The target was cytidine deaminase.

Target sequence: MLSDAERTQLLEAATLAAARAYVPYSHFRVGAAVLTEQGTVHAGCNVENASYGLTICAERNALFQMVATAPRPIAVRAILIYTPSPAPTAPCGACRQVLHEFGPRCAVLCVCDGPDQIATTLDQLLPAAFGPRSLD

Starting minibinder: SREARRRALYSKYRSKEKFAEPFALITSFLNRIALDNLFNESGEKTLERLLEIIKEQLSPEEFEEFMEEFEEFMEEFEEIMADQ

A model of the two together, with the target as the first chain:
Amino acid sequence: MLSDAERTQLLEAATLAAARAYVPYSHFRVGAAVLTEQGTVHAGCNVENASYGLTICAERNALFQMVATAPRPIAVRAILIYTPSPAPTAPCGACRQVLHEFGPRCAVLCVCDGPDQIATTLDQLLPAAFGPRSLD
Amino acid sequence: SREARRRALYSKYRSKEKFAEPFALITSFLNRIALDNLFNESGEKTLERLLEIIKEQLSPEEFEEFMEEFEEFMEEFEEIMADQ
Repeated sequence: MLSDAERTQLLEAATLAAARAYVPYSHFRVGAAVLTEQGTVHAGCNVENASYGLTICAERNALFQMVATAPRPIAVRAILIYTPSPAPTAPCGACRQVLHEFGPRCAVLCVCDGPDQIATTLDQLLPAAFGPRSLD
Repeated sequence: SREARRRALYSKYRSKEKFAEPFALITSFLNRIALDNLFNESGEKTLERLLEIIKEQLSPEEFEEFMEEFEEFMEEFEEIMADQ
């Protein structure tokens, strides 16, 4: 479970990342921050493309930054995701799958503009049968 | 309620023709800080960093104008947070 200090650190990093989002089409700025088991923090924002299939979500952007910079071994302890919505939004299936690669039981915190939040773990969001069976 | 007053204030500044996106960033952060009761030195430093990012996205003239509106916003916000 994340401490209040760790949660605040992730919230601040995700907020700063969201401020830099490239969102000329939706204007929907999302930020994400990952905390590694080694204690490093890596943040990312969504990067839109005119071809929507090329859009990179904030969660994946943060994970890519982590892989590029973090010391090995890489393991994600927690991710915080900020969306500018009245209710919190869980990461999409693709983002859950990419996150699973690095932290299958990591803490997942989803915060928003409203008072509610999601506080769970990835394995509770991505059941064992999710991947191939979900696509079938 | 204080939460309702904060939401009304945020909506006022988020709906402005000018600076809607900068105010969306600011109000989202301050709203989370207020909801989590985390208004502290770290949060103040993050707000300063947000203002620097906004400055990069505006011309100097636009940023000066934005800062005047931001100061008005902060006065209203602080009145709401103090009025319990």

All structures and binding outcomes described here were computed rather than measured.

## Variant 1: positions 22 and 35

The first variant changed proline 22 to phenylalanine and leucine 35 to arginine, both in the binder's second helix. Pro22 had no lasting target contact, while Leu35 rested on the target's Pro115. In the model, the pair appeared to leave the binder better at binding, and it became the baseline.

Phe22 lay against the target's Arg29, as did the binder's Glu21, and Arg35 hydrogen-bonded to the backbone of Pro115. Aromatic rings pair well with arginine, but either swap could have supplied the gain.

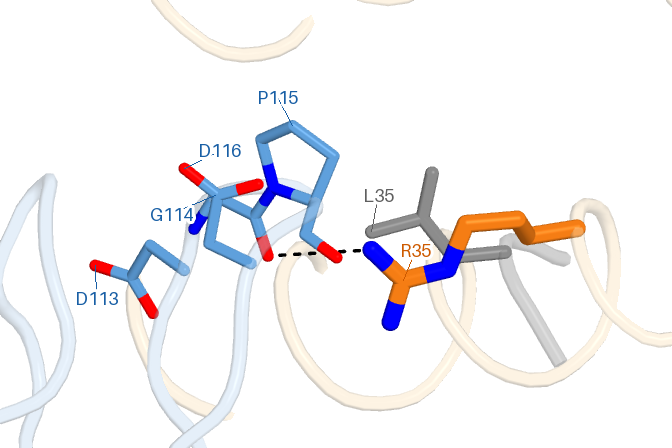
Leucine 35 to arginine beside Pro115 and its neighbours, with the old side chain gray, the new one orange and target residues blue. Here and below, any dashes link polar atoms that lie close in one sampled model; the description keeps to bonds found in a majority of the models.

## Variant 2: positions 21 and 25

Next came glutamate 21 to arginine and leucine 25 to phenylalanine. Glu21 had touched target His27 and formed a salt bridge with Arg29, while Leu25 sat against target Ala18, Ala19 and Tyr82. For predicted binding, the pair was highly detrimental.

The binder could no longer be placed reliably. Repulsion between arginines and crowding by the larger ring were both plausible causes.

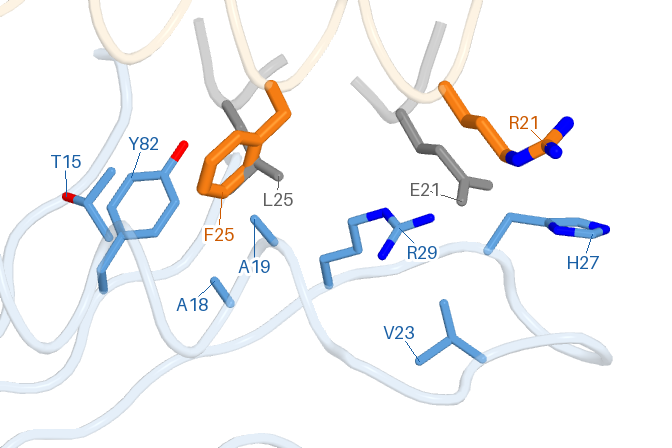
Glutamate 21 to arginine and leucine 25 to phenylalanine, near target Ala18, His27, Arg29 and Tyr82.

## Variant 3: position 33

A single swap took isoleucine 33 to methionine, at a second-helix site with no persistent target contact. Introducing it gave tighter predicted binding, and it joined the baseline.

Met33 reached the target's Thr8. Its longer, unbranched side chain probably spanned a gap that isoleucine could not.

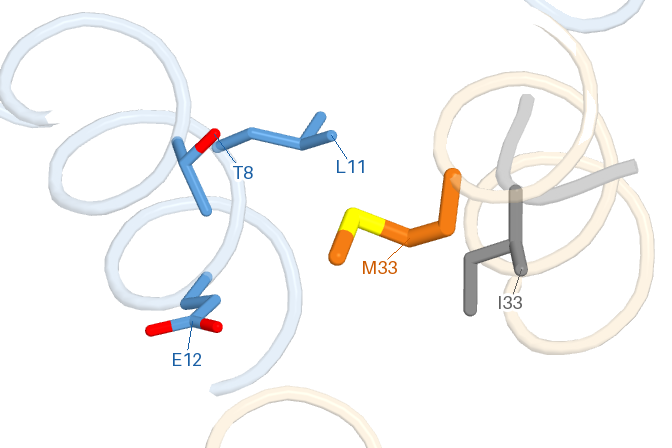
Isoleucine 33 to methionine, with target Thr8, Leu11 and Glu12.

## Variant 4: positions 21, 22 and 57

This variant combined glutamate 21 to histidine, phenylalanine 22 to aspartate and, in the third helix, glutamine 57 to tyrosine. Each old residue had contacted the target's Arg29, and Gln57 also hydrogen-bonded to the backbone of target Ala19. The computed verdict: probably a much worse binder.

His21 made a backbone hydrogen bond to Arg29 in place of the salt bridge, while Asp22 and Tyr57 only grazed the target. The swaps likely loosened the hold on Arg29, which the new negative charge at position 22 did not restore.

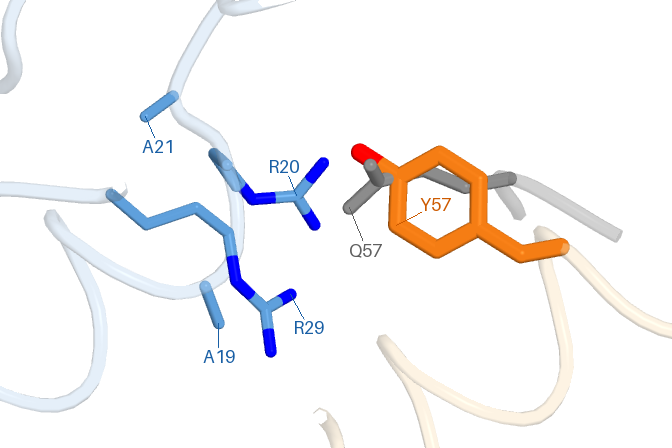
Glutamine 57 to tyrosine, with target Ala19, Arg20 and Arg29.

## Variant 5: positions 12 and 47

Lysine 12 to arginine, in the first helix, accompanied leucine 47 to isoleucine, in the third. Neither old residue touched the target consistently. With these swaps introduced, binding was predicted to weaken sharply.

The new residues also stayed clear of the target. Elsewhere, contacts shifted both ways: the binder's Arg14 gained a salt bridge to target Asp113, while its Glu21 and Phe22 lost packing against target Arg29. The contacts did not readily explain so large a loss.

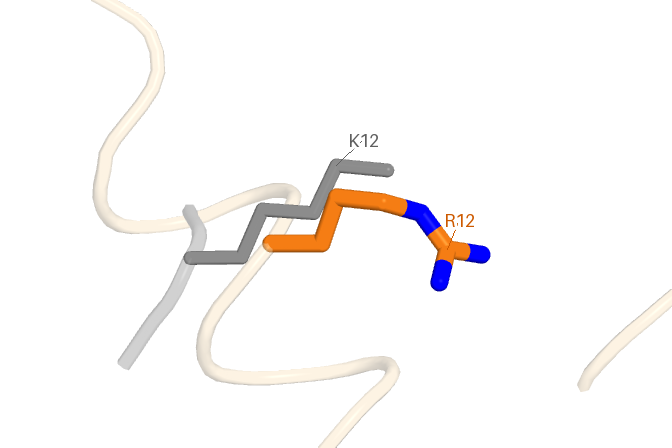
Lysine 12 to arginine, with no target residue near enough to draw.

## Variant 6: positions 25 and 49

The swaps were leucine 25 to histidine and arginine 49 to proline. Leu25 had nestled against target Ala18, Ala19 and Tyr82, and Arg49, in the third helix, against target Leu16. The model suggested that they left the binder far worse at binding.

No dependable bound arrangement emerged. Histidine may have fitted the largely nonpolar site poorly, and proline, lacking a backbone amide hydrogen, may have disturbed the helix.

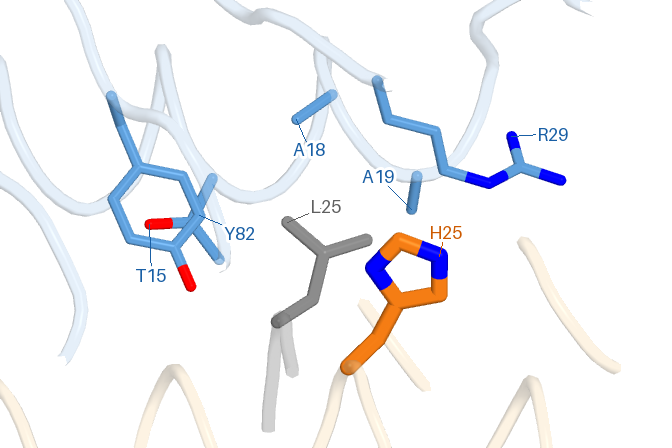
Leucine 25 to histidine, with target Ala18, Ala19 and Tyr82.

## Variant 7: positions 24, 36 and 46

Alanine 24 to glutamate came with aspartate 36 to leucine and threonine 46 to isoleucine. Ala24 had brushed target Tyr82 and Asp113, Asp36 had no stable partner in this baseline, and Thr46 lay against target Glu12 and Leu16. In terms of modelled binding, the set was very harmful.

Glu24 brought a negative charge close to Asp113, Leu36 found no partner, and Ile46 kept only Glu12. The binder's Arg14 and Arg32 lost backbone hydrogen bonds to the Asp113 loop, suggesting that repulsion there contributed.

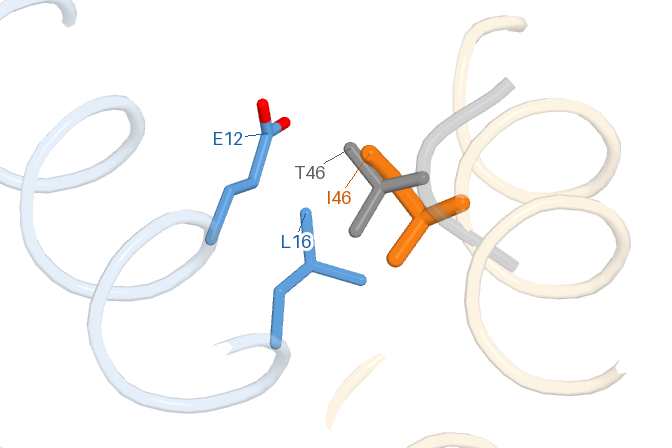
Threonine 46 to isoleucine, with target Glu12 and Leu16.

## Variant 8: positions 25 and 32

Leucine 25 to valine shortened the side chain facing target Ala18, Ala19 and Tyr82. Arginine 32 to glutamine replaced a residue that touched target Leu11 and Val111 and hydrogen-bonded to the backbone of Cys112, Gly114 and Asp116. Introducing both brought far looser predicted binding.

The binder's placement became uncertain. Reduced reach at both sites was a possible cause, but the swaps could not be judged separately.

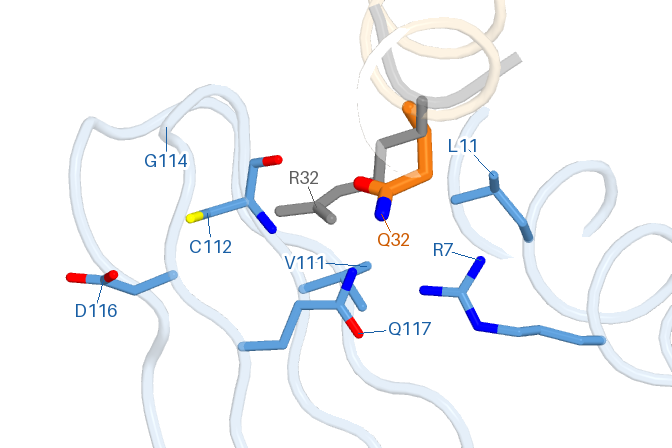
Arginine 32 to glutamine, with target Leu11, Val111, Cys112, Gly114 and Asp116.

## Variant 9: positions 25, 36 and 38

This variant took leucine 25 to methionine, aspartate 36 to phenylalanine and leucine 38 to phenylalanine. Leu25 had met target Ala18, Ala19 and Tyr82, Asp36 lacked a regular contact, and Leu38, in a loop, skimmed target Thr8. The prediction read: probably a far poorer binder.

Met25 traded Tyr82 for target Arg29, while Phe36 and Phe38 settled against target Arg7 and Thr8, respectively. The added packing evidently did not ensure a better fit, and no single cause stood out.

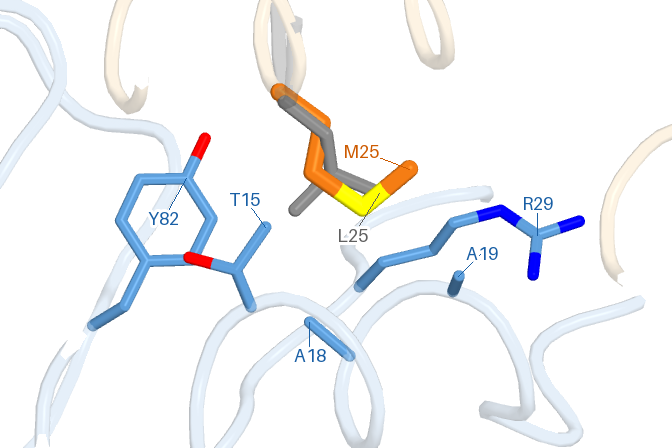
Leucine 25 to methionine, with target Ala18, Ala19, Arg29 and Tyr82.

## Variant 10: positions 25, 28 and 43

Leucine 25 to valine returned, alongside serine 28 to threonine and glycine 43 to alanine. Leu25 had touched target Ala18, Ala19 and Tyr82, Ser28 shared Tyr82, and Gly43 just reached target Glu12. With these swaps in the binder, binding was expected to improve, and all three entered the baseline.

Val25 lay against target Ala18 and Arg29, and its backbone hydrogen-bonded to Tyr82. Thr28 met target Tyr82, Pro84, Cys112 and Asp113, and the Ala43 backbone bonded to Glu12. The binder's Glu17 and Glu21 also gained hydrogen bonds to target His27.

Threonine's extra methyl group may have filled spare room, and alanine may have steadied the third helix, though no swap was isolated. Valine's earlier showing therefore seemed to depend on the swaps accompanying it.

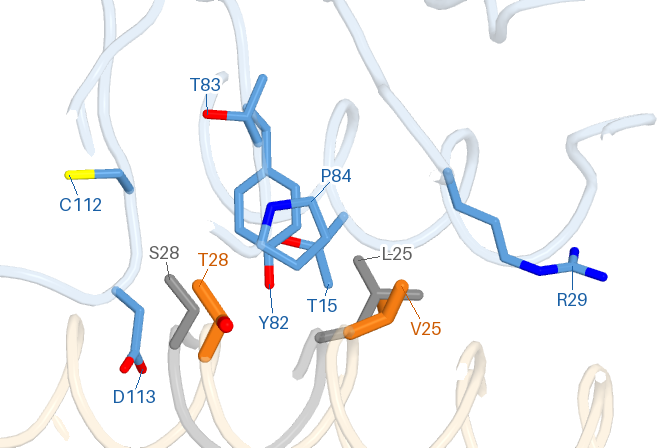
Leucine 25 to valine and serine 28 to threonine, with target Arg29, Tyr82, Pro84, Cys112 and Asp113.

## Variant 11: positions 21, 42 and 43

Glutamate 21 to tyrosine was combined with serine 42 to arginine and alanine 43 to histidine. Glu21 had engaged target His27 and Arg29, while Ser42 and Ala43 hydrogen-bonded to target Glu12. As modelled, the binder appeared much less able to bind.

There was no trustworthy complex to inspect. Losing the salt bridge or adding bulk beside Glu12 could each have mattered.

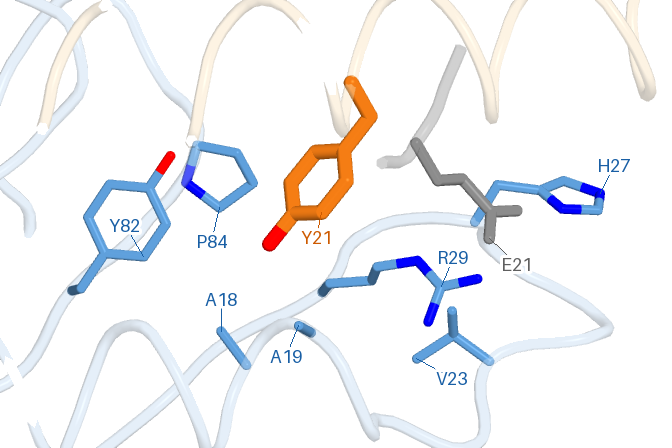
Glutamate 21 to tyrosine, with target His27, Arg29, Tyr82 and Pro84.

## Variant 12: positions 28 and 32

The swaps were threonine 28 to isoleucine and arginine 32 to glutamate. Thr28 had touched target Tyr82, Pro84, Cys112 and Asp113. Arg32 lay on target Leu11, near the like-charged Arg7, and bonded to the backbone of Cys112 and Gly114. As far as computed binding went, the pair was strongly detrimental.

Ile28 kept only Tyr82 and Cys112. Glu32 formed a salt bridge with target Arg7 and a hydrogen bond with Gln117, but gave up the backbone bonds. Better charge pairing apparently could not offset the altered fit against the target's loops.

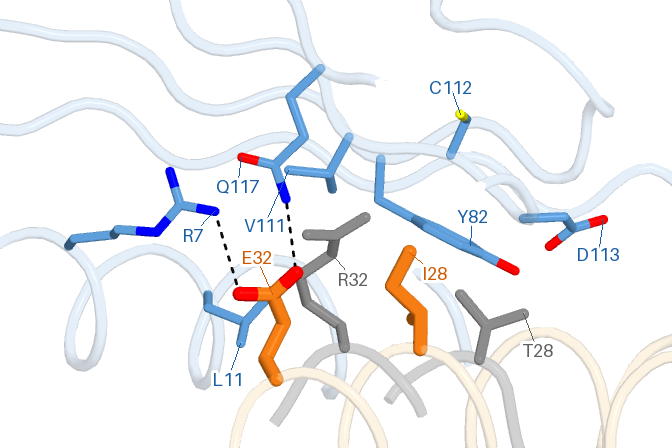
Threonine 28 to isoleucine and arginine 32 to glutamate, with target Arg7, Tyr82, Cys112 and Gln117.

## Variant 13: position 49

Arginine 49 to proline was now made alone, at the residue resting on target Leu16. Its introduction led to much looser binding in the prediction.

Pro49 still touched Leu16, but the binder's distant Glu17 and Ala24 lost target His27 and Pro84, respectively. Proline probably distorted the third helix and shifted how the binder sat, which could also have contributed in variant 6.

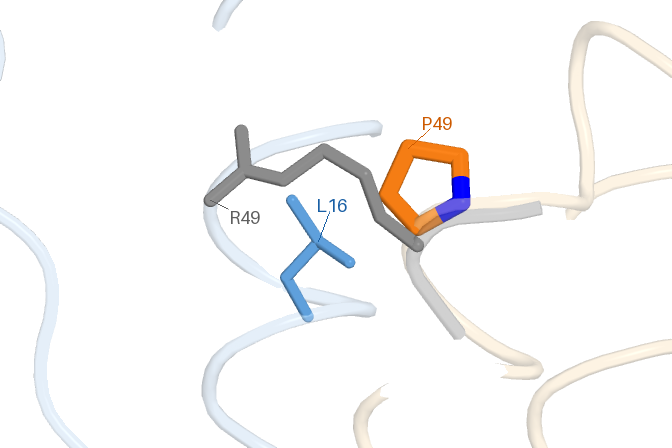
Arginine 49 to proline, with target Leu16.

## Variant 14: positions 24, 38 and 46

Alanine 24 to glycine came with leucine 38 to methionine and threonine 46 to isoleucine. Ala24 had rested on target Pro84, Leu38 grazed target Thr8, and Thr46 met target Glu12 and Leu16. The model's assessment: probably a worse binder.

Gly24 lost Pro84, whereas Met38 and Ile46 kept their predecessors' contacts. Removing alanine's methyl group may have cost packing and helix stability, although Ile46, shared with variant 7, was also suspect.

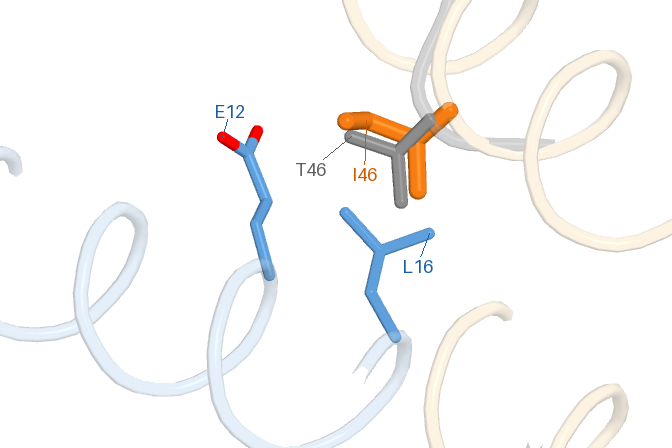
Threonine 46 to isoleucine, beside target Glu12 and Leu16.

## Variant 15: positions 32 and 81

Arginine 32 to asparagine was paired with methionine 81 to isoleucine. Arg32 had contacted target Leu11 and the backbone of Cys112 and Gly114, while Met81, in the fourth helix, had no sustained contact. With both introduced, binding was predicted to stay about the same, and the baseline was retained.

Asn32 kept Leu11 and the Cys112 bond, the binder's Arg35 took over Gly114, and Ile81 remained unengaged. The backbone bonds thus seemed to matter more than which side chain supplied them.

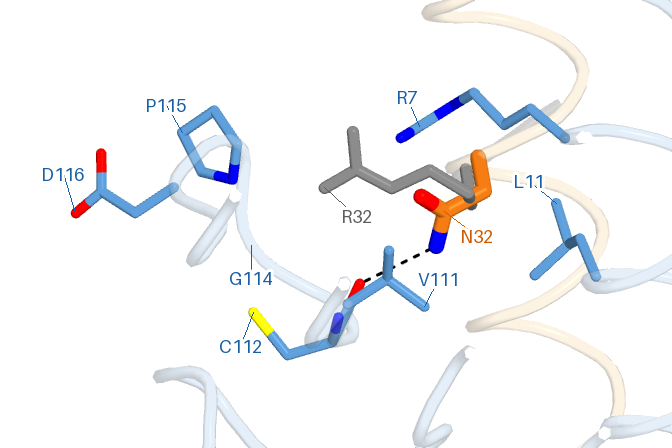
Arginine 32 to asparagine, with target Leu11, Cys112 and Gly114.

## Variant 16: position 17

Glutamate 17 to histidine altered a second-helix residue that touched and hydrogen-bonded to target His27. In the model, this appeared to leave the binder worse at binding.

His17 held no lasting contact, and the binder's Asn31 and Arg32 lost bonds to target Asp113 and Cys112, respectively. The carboxylate had likely helped secure this edge of the interface.

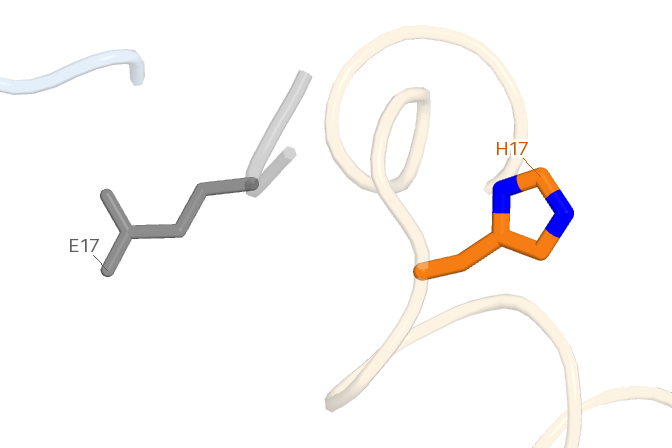
Glutamate 17 to histidine, with the old binder overlaid on the new pose and no target residue near enough to draw.

## Variant 17: position 21

Glutamate 21 to tyrosine was made by itself, replacing the residue that hydrogen-bonded to target His27 and formed a salt bridge with Arg29. For predicted binding, it was severely detrimental.

The model found no convincing placement. Every replacement of Glu21 had removed its charge and accompanied a large loss, suggesting that the salt bridge mattered, though tyrosine's bulk may have contributed.

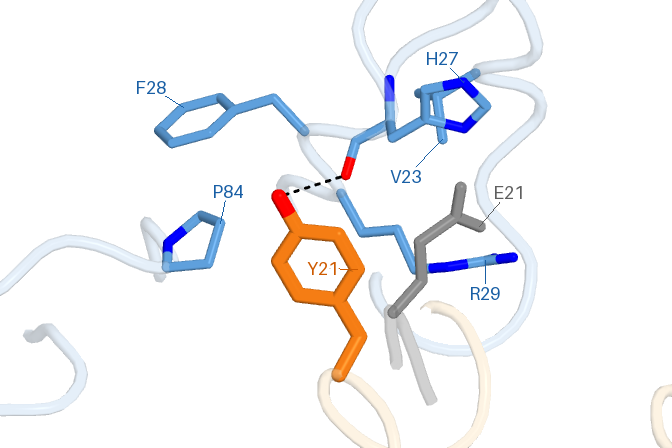
Glutamate 21 to tyrosine, beside target Val23, His27 and Arg29.

## What the target wanted

The best design was variant 10, predicted to bind far better than the start, with a confidently modelled interface. It carried the new residues Phe22, Val25, Thr28, Met33, Arg35 and Ala43.

Final sequence: SREARRRALYSKYRSKEKFAEFFAVITTFLNRMARDNLFNESAEKTLERLLEIIKEQLSPEEFEEFMEEFEEFMEEFEEIMADQ

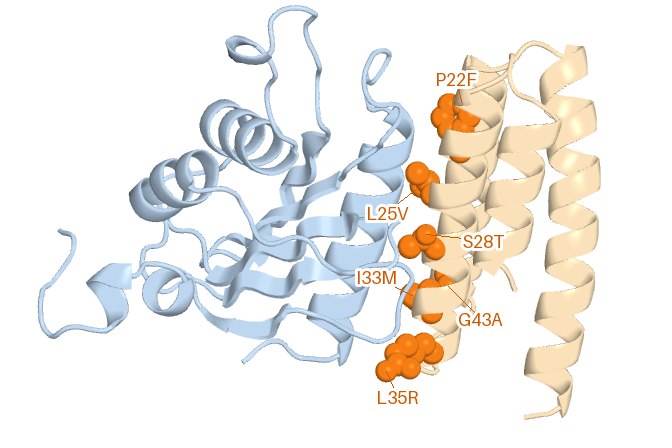
The final complex, with the target pale blue, the binder pale orange and side chains changed from the start as orange spheres.

The predictions favored an interface carried by the binder's second and third helices. On the second, they favored glutamates at 17 and 21 facing target His27, with Glu21 also pairing with Arg29, and a flexible methionine at 33 reaching toward target Thr8 and Leu11. Single swaps supported these choices. Combined swaps pointed less firmly to an aromatic ring at 22 and to compact alanine, valine and threonine at 24, 25 and 28, around target Tyr82 and Pro84. Positions 32 and 35 suited hydrogen-bond donors able to reach the target backbone from Cys112 to Pro115.

On the third helix, the favored design kept small Ser42 and Ala43 beside target Glu12, with Thr46, Arg49, Leu50 and Ile53 covering target Leu16. Its Glu56 paired with target Arg20, and its Gln57 with the backbone of target Ala19, though these contacts were not tested individually.

The predictions disfavored replacing Glu17 or Glu21 and placing proline at 49. More tentatively, they argued against a negative charge beside target Asp113, rings at 25, and trading the loop's backbone bonds for a salt bridge to target Arg7. Even conservative swaps outside the interface could carry a large predicted cost.